# Refining an Antibody Fv Against a Putative Monooxygenase

The target was a putative monooxygenase from Paracoccaceae, possibly one domain of the full protein. The binder was an antibody Fv, a heavy-chain and a light-chain variable domain.

Target sequence: MALTILAQVRAVSGTEDQTRAEMTKLLAPTRAEAGCLFYDFYADNNDPCLFLFFEEWESRAHLEAHLQSPHLQACRAATADLGLTWVVNELSKVE

Starting binder sequence: VH: QVQLQESGGGLVQPRGSLKLSCAASGFTFSDYSMNWVRQAPGKGLEWVARIRKKLLNYATYYADSVRDRFTISRDDSQSMLYLQMNNLKTEDTGIYYCVRENKLGNMAYWGQGTTLTVSS VL: DIQLTQSPSSLAVSAGEKVTMNCKSSQNLDGYYLNFIKLAWYRQKPGQSPKLLIYWVSNRASGVPDRFTGSGSGTDFTLTISSVQAEDLAVYYCKQSNNGYTFGGGTKLEIK

In silico complex, binder last:
Amino acid sequence: MALTILAQVRAVSGTEDQTRAEMTKLLAPTRAEAGCLFYDFYADNNDPCLFLFFEEWESRAHLEAHLQSPHLQACRAATADLGLTWVVNELSKVE
Amino acid sequence: QVQLQESGGGLVQPRGSLKLSCAASGFTFSDYSMNWVRQAPGKGLEWVARIRKKLLNYATYYADSVRDRFTISRDDSQSMLYLQMNNLKTEDTGIYYCVRENKLGNMAYWGQGTTLTVSS
Amino acid sequence: DIQLTQSPSSLAVSAGEKVTMNCKSSQNLDGYYLNFIKLAWYRQKPGQSPKLLIYWVSNRASGVPDRFTGSGSGTDFTLTISSVQAEDLAVYYCKQSNNGYTFGGGTKLEIK
């Protein structure tokens, strides 16, 4: 059914502003995608290198289309050499 | 335009040491991560070591086969990459390539290689 | 440790023929989100240094002809040469950089 995603990205110290700028470019086009229920981007209040996406997609097919979108591909290229690390969880609501 | 020239290869006895150098030109050296890749005679490619660009704090990484024996380093002011090789073994014999990553992190630019022979 | 197994180890074809060579990973390389598949293909002509052909599974490096096509996902990846030319005589290596760096053993292509 709906898919909830928590994606953490960690920037290398000194790249956090560039990382934030490139990730912010994803927001408007992603929110316009079919099946995007929400797509929110956060900066950690204590660790300036840590950012999170909270997202929900109507189906796996919608998520897969997002992962192939031009704006996501552009972000991958723009950030490819910044040394970013990711931790991603697909989540089911427990209650 | 991008040029990478390895040097310092030669014949060394087992347990010996040798330092390889790579002179880089045609680009801003500090902006790129660098690698050493080797190839034993008649064999395939083997990654040896990586040193990240200045932006990524020069972090270093090694293949298990060379960890604790080899040290990768760079001098951005002279545009030089180095590989210090200690306690050499016969299986270290091969051609050693200096490799620059592109801005997508791919091993896009390769030198001509320098040959190391480790033999009694 | 991710191991890459290439097949066949060698093959010989006539100019103009289509060639497919395979690279199989010991682990699933599928990316999740911005963690994408870092599977590349390199060509090494006799007496020359390796040259990057394909990166991120299917993207051609600058100056690489359209006859070279990469594809695949998960554990199975393919390099295809749609119409082999004499200058394609080489050994072809796959490489992953999803976790550490690993090269495959190579596929030797001969032109008959």
């Amino acid at each position: 059914m709906a898919l909830t995603i928590l994606a953490q990205v960690r920037a290398v110290s000194g790249t956090e502003d560039q990382t934030r700028a490139e990730m912010t470019k994803l927001l408007a086009p992603t929110r316009a995608e079919a099946g995007c229920l929400f797509y929110d981007f956060y900066a950690d209040n204590n660790d300036p290198c840590l950012f999170l996406f909270f997202e929900e997609w109507e189906s796996r097919a919608h998520l897969e289309a997002h992962l192939q979108s031009p704006h996501l591909q552009a972000c991958r290229a723009a950030t490819a050499d910044l040394g970013l690390t990711w931790v991603v969880n697909e989540l089911s609501k427990v209650e | 335009q991008v040029q990478l020239q390895e040097s310092g290869g030669g014949l060394v006895q087992p347990r010996g040491s040798l330092k390889l150098s790579c002179a880089a030109s045609g680009f801003t050296f500090s902006d790129y991560s660098m690698n050493w890749v080797r190839q034993a005679p008649g064999k395939g490619l083997e990654w040896v070591a990586r040193i990240r660009k200045k932006l990524l704090n020069y972090a270093t990484y090694y293949a298990d086969s060379v960890r604790d024996r080899f040290t990768i380093s760079r001098d951005d002011s002279q545009s030089m990459l180095y590989l210090q090789m200690n306690n050499l073994k016969t299986e270290d014999t091969g051609i050693y390539y200096c490799v620059r990553e592109n801005k997508l992190g791919n091993m896009a630019y390769w030198g001509q290689g320098t040959t190391l022979t480790v033999s009694s | 440790d991710i191991q890459l197994t290439q097949s066949p180890s060698s093959l010989a074809v006539s100019a103009g023929e289509k060639v497919t060579m395979n690279c199989k990973s010991s682990q699933n390389l599928d990316g999740y989100y911005l963690n994408f598949i870092k599977l590349a293909w390199y060509r090494q002509k006799p007496g020359q240094s390796p040259k990057l052909l394909i990166y991120w599974v299917s993207n051609r490096a600058s100056g690489v002809p359209d006859r070279f096509t990469g594809s695949g996902s998960g554990t199975d990846f393919t390099l295809t040469i749609s119409s082999v030319q004499a200058e394609d005589l080489a050994v072809y290596y796959c490489k992953q950089s999803n976790n550490g760096y690993t090269f495959g053993g190579g596929t030797k292509l001969e032109i008959k």

Structures and changes in binding alike were computed, never measured. Residues are numbered sequentially along each chain shown.

The site combined helices, strands and loops. Its greasy part included target Met23, Leu67, Leu72, Trp86 and Val88, with charged Glu55, Arg76 and Glu90 among them. The light-chain loop CDR-L1 covered this region. The heavy-chain loops CDR-H2 and CDR-H3 sat over target loops containing Val12, Ser13, Asp81 and Leu82. Each round altered the parent sequence, the best design so far, and a design became the new parent only if it was predicted to bind better.

## Round 1: heavy-chain leucine 56 to isoleucine, asparagine 102 to tyrosine

In CDR-H2, heavy-chain Leu56 lay against target Val12 and Leu82. In CDR-H3, heavy-chain Asn102 only grazed target Asp81. With both replacements, predicted binding was greatly reduced, and the parent sequence stayed. Neither new side chain was placed with confidence. Isoleucine's different shape or tyrosine's bulk may have been at fault, but the pair could not be separated.

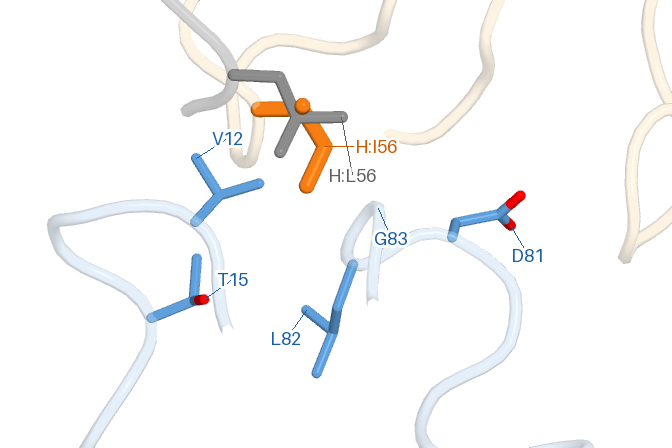
Heavy-chain leucine 56 to isoleucine, with the old side chain in gray, the new one in orange and target residues, including Val12 and Leu82, in blue. Throughout, dashed lines are the polar contacts of just the one model drawn; only those that persist from model to model count as bonds in the text.

## Round 2: light-chain leucine 34 to phenylalanine

Light-chain Leu34, in CDR-L1, touched target Met23, Leu72, Arg76 and Trp86. Its replacement was superior by the score, by a large margin, and became the parent. Phe34 kept those contacts, added Cys75, and formed a hydrogen bond from its own backbone to Arg76. Neighboring light-chain Tyr33 gave up its contact and hydrogen bond with target Tyr39. The larger aromatic ring probably filled the greasy surface more fully.

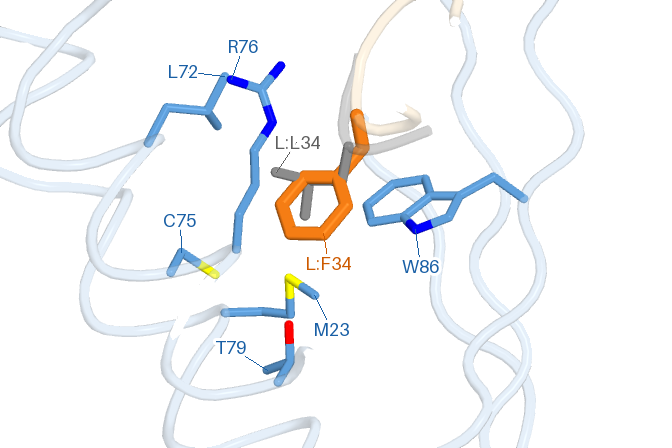
Light-chain leucine 34 to phenylalanine, shown with target Met23, Leu72, Cys75, Arg76 and Trp86.

## Round 3: light-chain phenylalanine 34 to histidine

The same position was changed again, putting at stake Phe34's five contacts and its backbone hydrogen bond to target Arg76. Histidine was a far poorer predicted binder. It touched only target Trp86, and the backbone hydrogen bond was gone. Histidine is aromatic too, but smaller and more polar, which probably suited these greasy neighbors less.

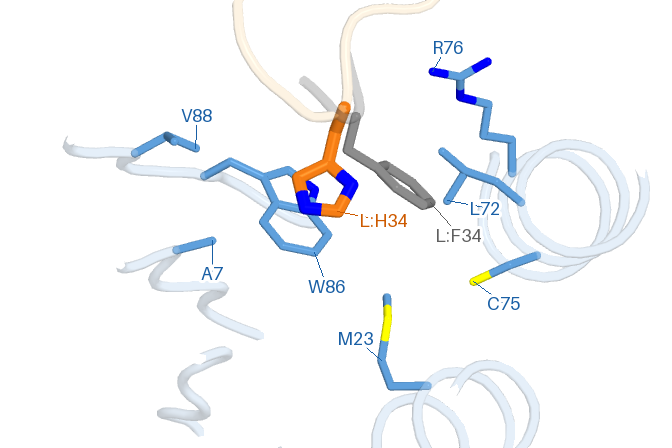
Light-chain phenylalanine 34 to histidine, shown with target Met23, Leu72, Arg76 and Trp86.

## Round 4: light-chain phenylalanine 34 to isoleucine

This replacement exchanged Phe34's ring for a branched, wholly greasy side chain. It was computed to be strongly unfavorable. Isoleucine kept the backbone hydrogen bond to target Arg76 but lost all the side-chain contacts, and light-chain Tyr32 no longer touched target Glu90. Greasiness alone was apparently not enough; the size and flatness of the ring seemed to matter as well.

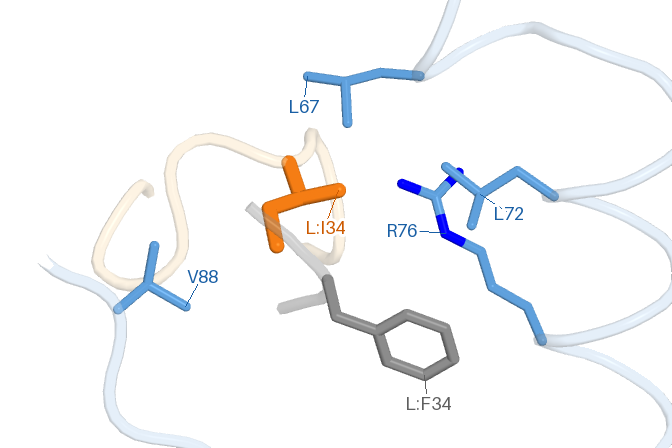
Light-chain phenylalanine 34 to isoleucine, with the old binder laid onto the new pose, beside target Leu67, Leu72, Arg76 and Val88.

## Round 5: light-chain phenylalanine 34 to serine

Here Phe34 gave way to a small, polar residue. The change was predicted to diminish binding severely. Serine reached only target Trp86. Light-chain Tyr32 and Tyr33 picked up new contacts with target Leu63 and His66, yet these did not make up the deficit. The likely reason is that serine was too small to cover the surface phenylalanine had filled.

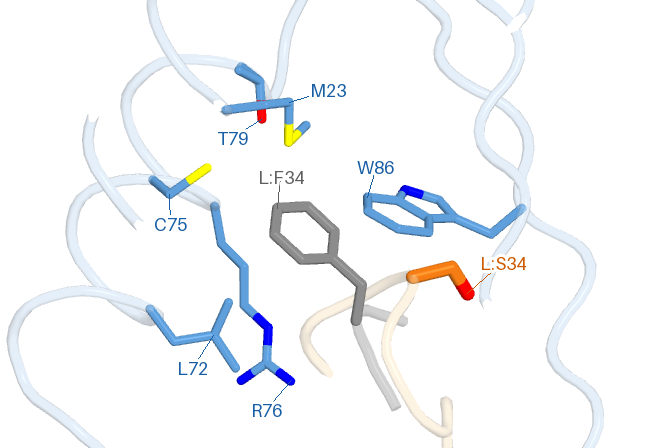
Light-chain phenylalanine 34 to serine, shown with target Met23, Leu72, Cys75, Arg76 and Trp86.

## Round 6: heavy-chain lysine 53 to threonine, light-chain phenylalanine 36 to isoleucine

Heavy-chain Lys53, in CDR-H2, formed a salt bridge with target Asp81 and a side-chain hydrogen bond to that residue's backbone. Light-chain Phe36, in CDR-L1, rested on target Arg76. Together the replacements were far inferior by the score, and neither new residue had a reliable modelled position. Threonine carries no charge to pair with Asp81, a plausible cause, though the isoleucine may have contributed.

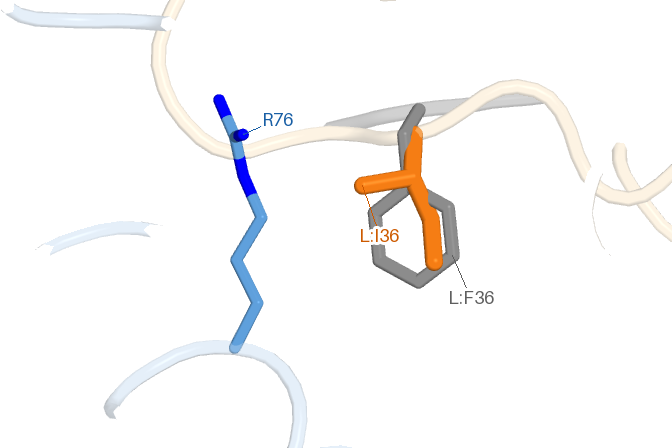
Light-chain phenylalanine 36 to isoleucine, shown with target Arg76.

## Round 7: light-chain tyrosine 32 to glutamine

Light-chain Tyr32, in CDR-L1, touched target Val88 and Glu90 and hydrogen-bonded to Glu90. With glutamine in its place, predicted binding was reduced, though less drastically than in the round before. Glutamine made only slight contact with Val88 and none with Glu90. It can hydrogen-bond, but it lacks an aromatic ring, which may explain the weaker coverage.

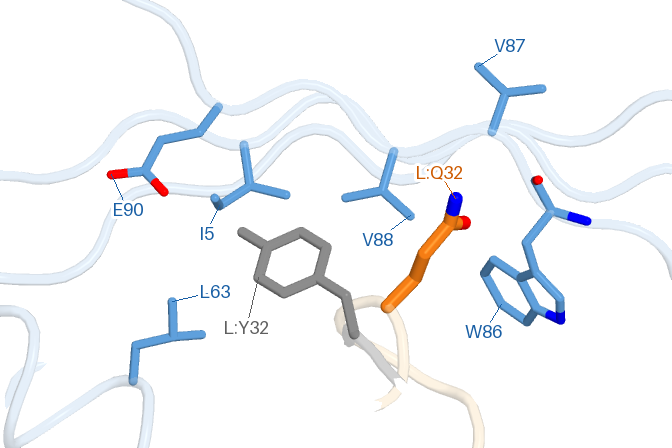
Light-chain tyrosine 32 to glutamine, shown with target Val88, Glu90 and nearby residues.

## Round 8: light-chain asparagine 35 to tyrosine

Light-chain Asn35, also in CDR-L1, met only the edge of target Trp86. Tyrosine was a poorer predicted binder, even though it gained a firm contact with Trp86 and a side-chain hydrogen bond to its backbone. Meanwhile, light-chain Phe34 lost target Met23. The bulky newcomer may have disturbed its more important neighbor, but the contacts do not settle the matter.

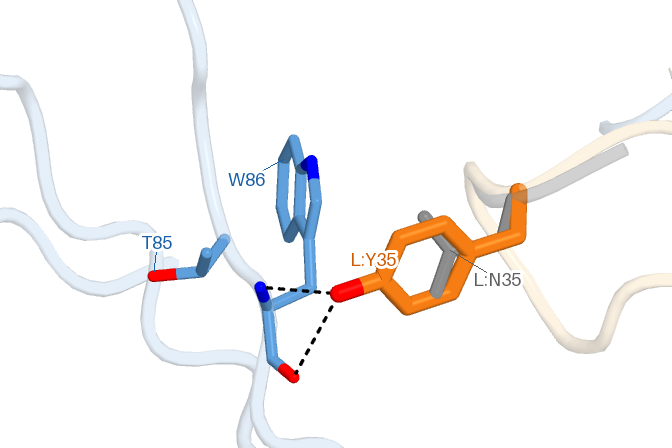
Light-chain asparagine 35 to tyrosine, shown with target Thr85 and Trp86.

## Round 9: heavy-chain leucine 56 to histidine, light-chain tyrosine 33 to phenylalanine

Heavy-chain Leu56 still covered target Val12 and Leu82. Light-chain Tyr33 touched Ile5, Ala7, Glu55, Leu67, Trp86 and Val88 on the target, hydrogen-bonded to Glu55, and made a backbone hydrogen bond to Arg76. The double replacement was computed to be highly unfavorable, with neither new residue confidently placed. Phenylalanine lacks the hydroxyl that tyrosine offered Glu55, and histidine is more polar than leucine; either could have hurt.

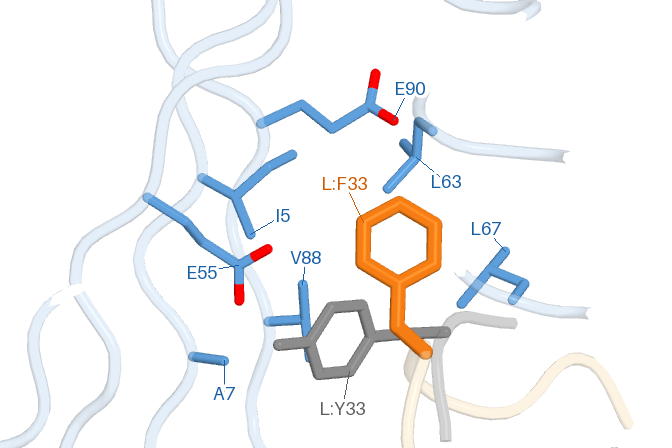
Light-chain tyrosine 33 to phenylalanine, shown with target Ala7, Glu55, Leu67 and Val88.

## Round 10: heavy-chain asparagine 57 to histidine, glycine 105 to alanine

Heavy-chain Asn57, in CDR-H2, brushed target Val12, while heavy-chain Gly105, in CDR-H3, brushed Asp81. This pair was predicted to boost binding and was carried forward. The His57 side chain hydrogen-bonded to the backbone of target Ser13, and Ala105 lay lightly near Ala80 and Asp81. Heavy-chain Arg52 traded its salt bridge with Asp81 for a hydrogen bond to that residue's backbone, and heavy-chain Glu101 no longer sat close to Asp81's like charge. The new Ser13 bond is a likely contributor, but the two replacements were not tested apart.

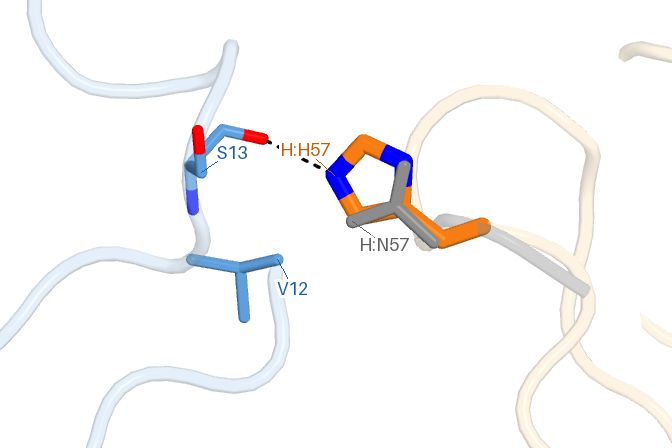
Heavy-chain asparagine 57 to histidine, shown with target Val12 and Ser13.

## Round 11: heavy-chain histidine 57 to tyrosine

The new His57 and its hydrogen bond to the Ser13 backbone were tested next. With tyrosine, predicted binding was essentially unchanged, so the parent sequence kept histidine. Tyrosine made the same hydrogen bond and also touched target Val12. Both side chains are aromatic and can hydrogen-bond, which probably made them interchangeable here.

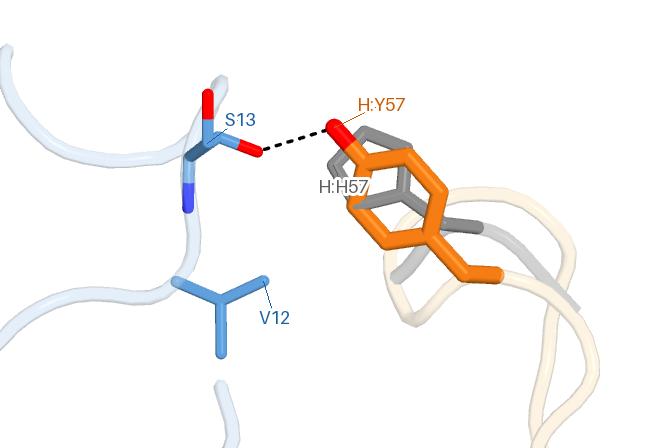
Heavy-chain histidine 57 to tyrosine, shown with target Val12 and Ser13.

## Round 12: heavy-chain leucine 104 to phenylalanine, light-chain tyrosine 33 to valine

Heavy-chain Leu104, in CDR-H3, touched target Ala77. Light-chain Tyr33 retained its broad contacts and its hydrogen bond to Glu55. The combination was inferior by the score. Phe104 held Ala77 and added Ala80, but Val33 touched only Leu67 while keeping the backbone hydrogen bond to Arg76. Valine's small size and missing hydroxyl are the likelier problem, though the round did not isolate them.

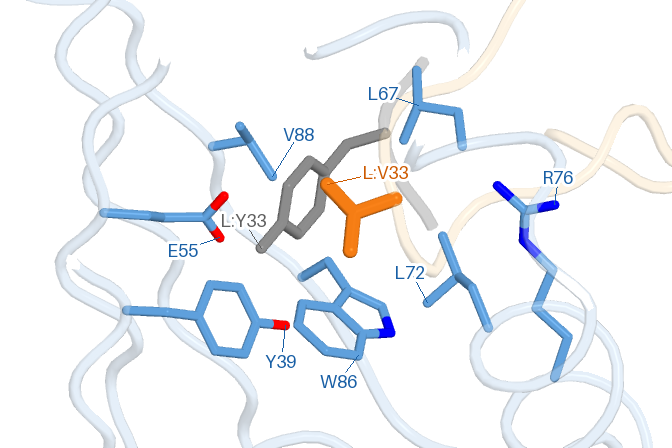
Light-chain tyrosine 33 to valine, shown with target Glu55, Leu67, Arg76, Trp86 and Val88.

## Round 13: heavy-chain leucine 104 to isoleucine, light-chain phenylalanine 34 to aspartate

Heavy-chain Leu104 was changed again, this time alongside light-chain Phe34, which still had its five target contacts. The result was a poorer predicted binder. Ile104 touched Ala77 and Ala80. Asp34 contacted and hydrogen-bonded to Trp86 but lost the other four residues and the backbone bond to Arg76. A small, charged side chain probably fitted poorly among greasy ones, although isoleucine's share is unknown.

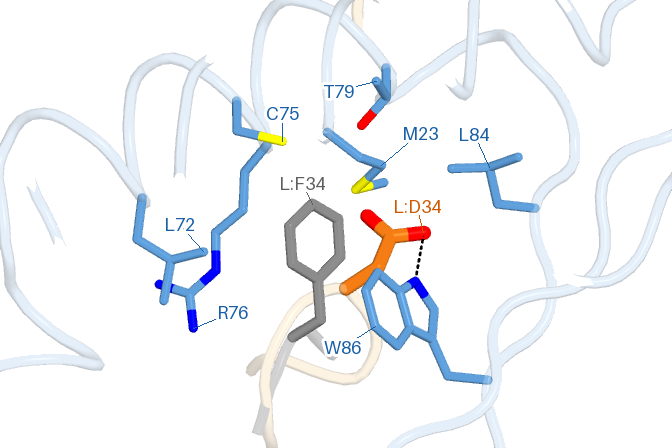
Light-chain phenylalanine 34 to aspartate, shown with target Met23, Leu72, Cys75, Arg76 and Trp86.

## Round 14: heavy-chain leucine 56 to glutamine

This time heavy-chain Leu56, against target Val12 and Leu82, was changed alone. Glutamine was predicted to diminish binding. Yet it kept both contacts and added a side-chain hydrogen bond to the Leu82 backbone, so the contacts do not explain the loss. A polar side chain against greasy neighbors may have carried a cost.

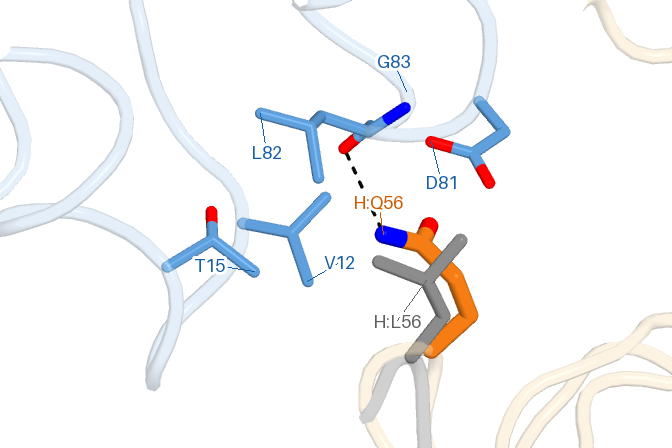
Heavy-chain leucine 56 to glutamine, shown with target Val12, Asp81 and Leu82.

## Round 15: light-chain asparagine 35 to glutamate, phenylalanine 36 to valine

Light-chain Asn35 grazed target Trp86, and neighboring Phe36 lay on Arg76. Predicted binding was improved by this pair, which became the parent. Glu35 made only light contact with Leu84 and Trp86, Val36 kept hold of Arg76, and heavy-chain Leu104 regained Ala80. These modest shifts do not clearly explain the gain, nor show which replacement supplied it.

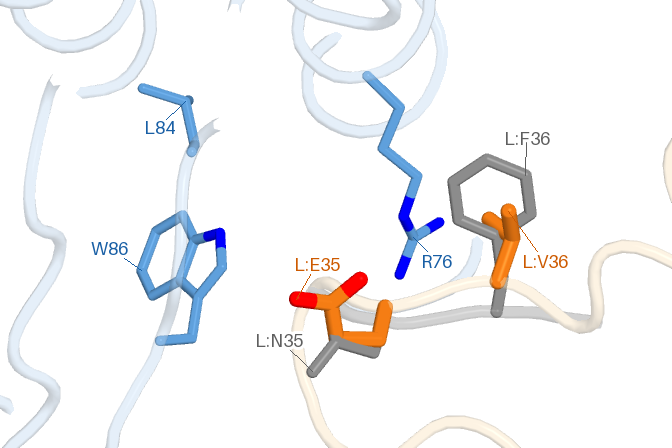
Light-chain asparagine 35 to glutamate and phenylalanine 36 to valine, shown with target Arg76, Leu84 and Trp86.

## Round 16: heavy-chain lysine 53 to leucine, light-chain tyrosine 33 to asparagine

Heavy-chain Lys53 formed a salt bridge with target Asp81, and light-chain Tyr33 kept its wide contacts and Glu55 hydrogen bond. Replacing both was computed to be very unfavorable. Leu53 scarcely met Asp81; Asn33 kept Val88 and the backbone bond to Arg76 but lost Glu55 and the rest. Losing lysine's charge and tyrosine's ring are both plausible causes, and they cannot be ranked.

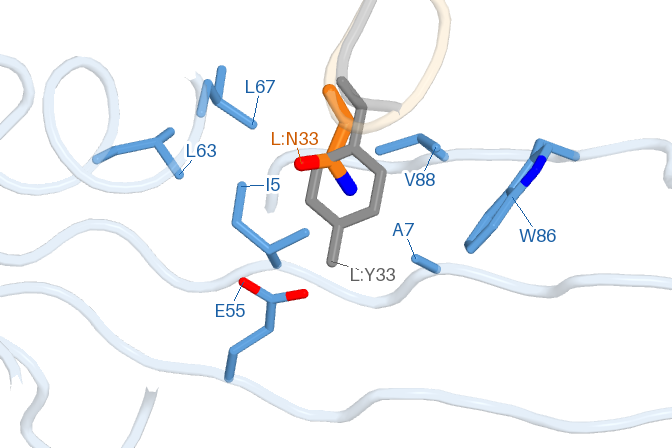
Light-chain tyrosine 33 to asparagine, shown with target Ala7, Glu55, Leu67, Trp86 and Val88.

## The final design

The overall best was the parent set in round 15, predicted to bind far better than the starting design. It carried light-chain Phe34, Glu35 and Val36, and heavy-chain His57 and Ala105.

Final binder sequence: VH: QVQLQESGGGLVQPRGSLKLSCAASGFTFSDYSMNWVRQAPGKGLEWVARIRKKLLHYATYYADSVRDRFTISRDDSQSMLYLQMNNLKTEDTGIYYCVRENKLANMAYWGQGTTLTVSS VL: DIQLTQSPSSLAVSAGEKVTMNCKSSQNLDGYYFEVIKLAWYRQKPGQSPKLLIYWVSNRASGVPDRFTGSGSGTDFTLTISSVQAEDLAVYYCKQSNNGYTFGGGTKLEIK

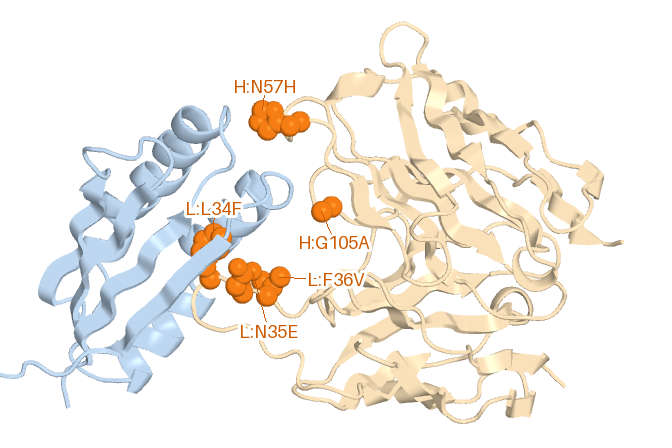
The whole final complex, with the target in pale blue, the binder in pale orange and the side chains that differ from the start as orange spheres.

## What this target wants from a binder

The predictions favored a light-chain CDR-L1 rich in aromatic residues. Position 34 gave the clearest lesson: phenylalanine outscored leucine, histidine, isoleucine and serine in single replacements, and aspartate also fared worse, though in a pair. A large, flat, greasy side chain was favored there, and small or polar ones were best avoided. Tyrosine was preferred to glutamine at position 32. At position 33, phenylalanine, valine and asparagine all appeared in losing designs, but always with a partner, so the case for tyrosine's ring and hydroxyl is strong without being isolated. At position 35, bulky tyrosine was unfavorable, while glutamate was accepted alongside valine 36.

On the heavy chain, Lys53 looked valuable for its positive charge facing target Asp81, though both of its replacements were tested in pairs. Leucine was favored over glutamine at position 56, and the isoleucine and histidine results there were confounded by partners. Position 57 suited an aromatic side chain able to hydrogen-bond to the Ser13 backbone, whether histidine or tyrosine. Alanine 105 was accepted together with His57, and alternatives to Leu104 were never tested alone. The safest course was to protect the light-chain aromatic cluster and the lysine, and to change the lightly touching positions around them.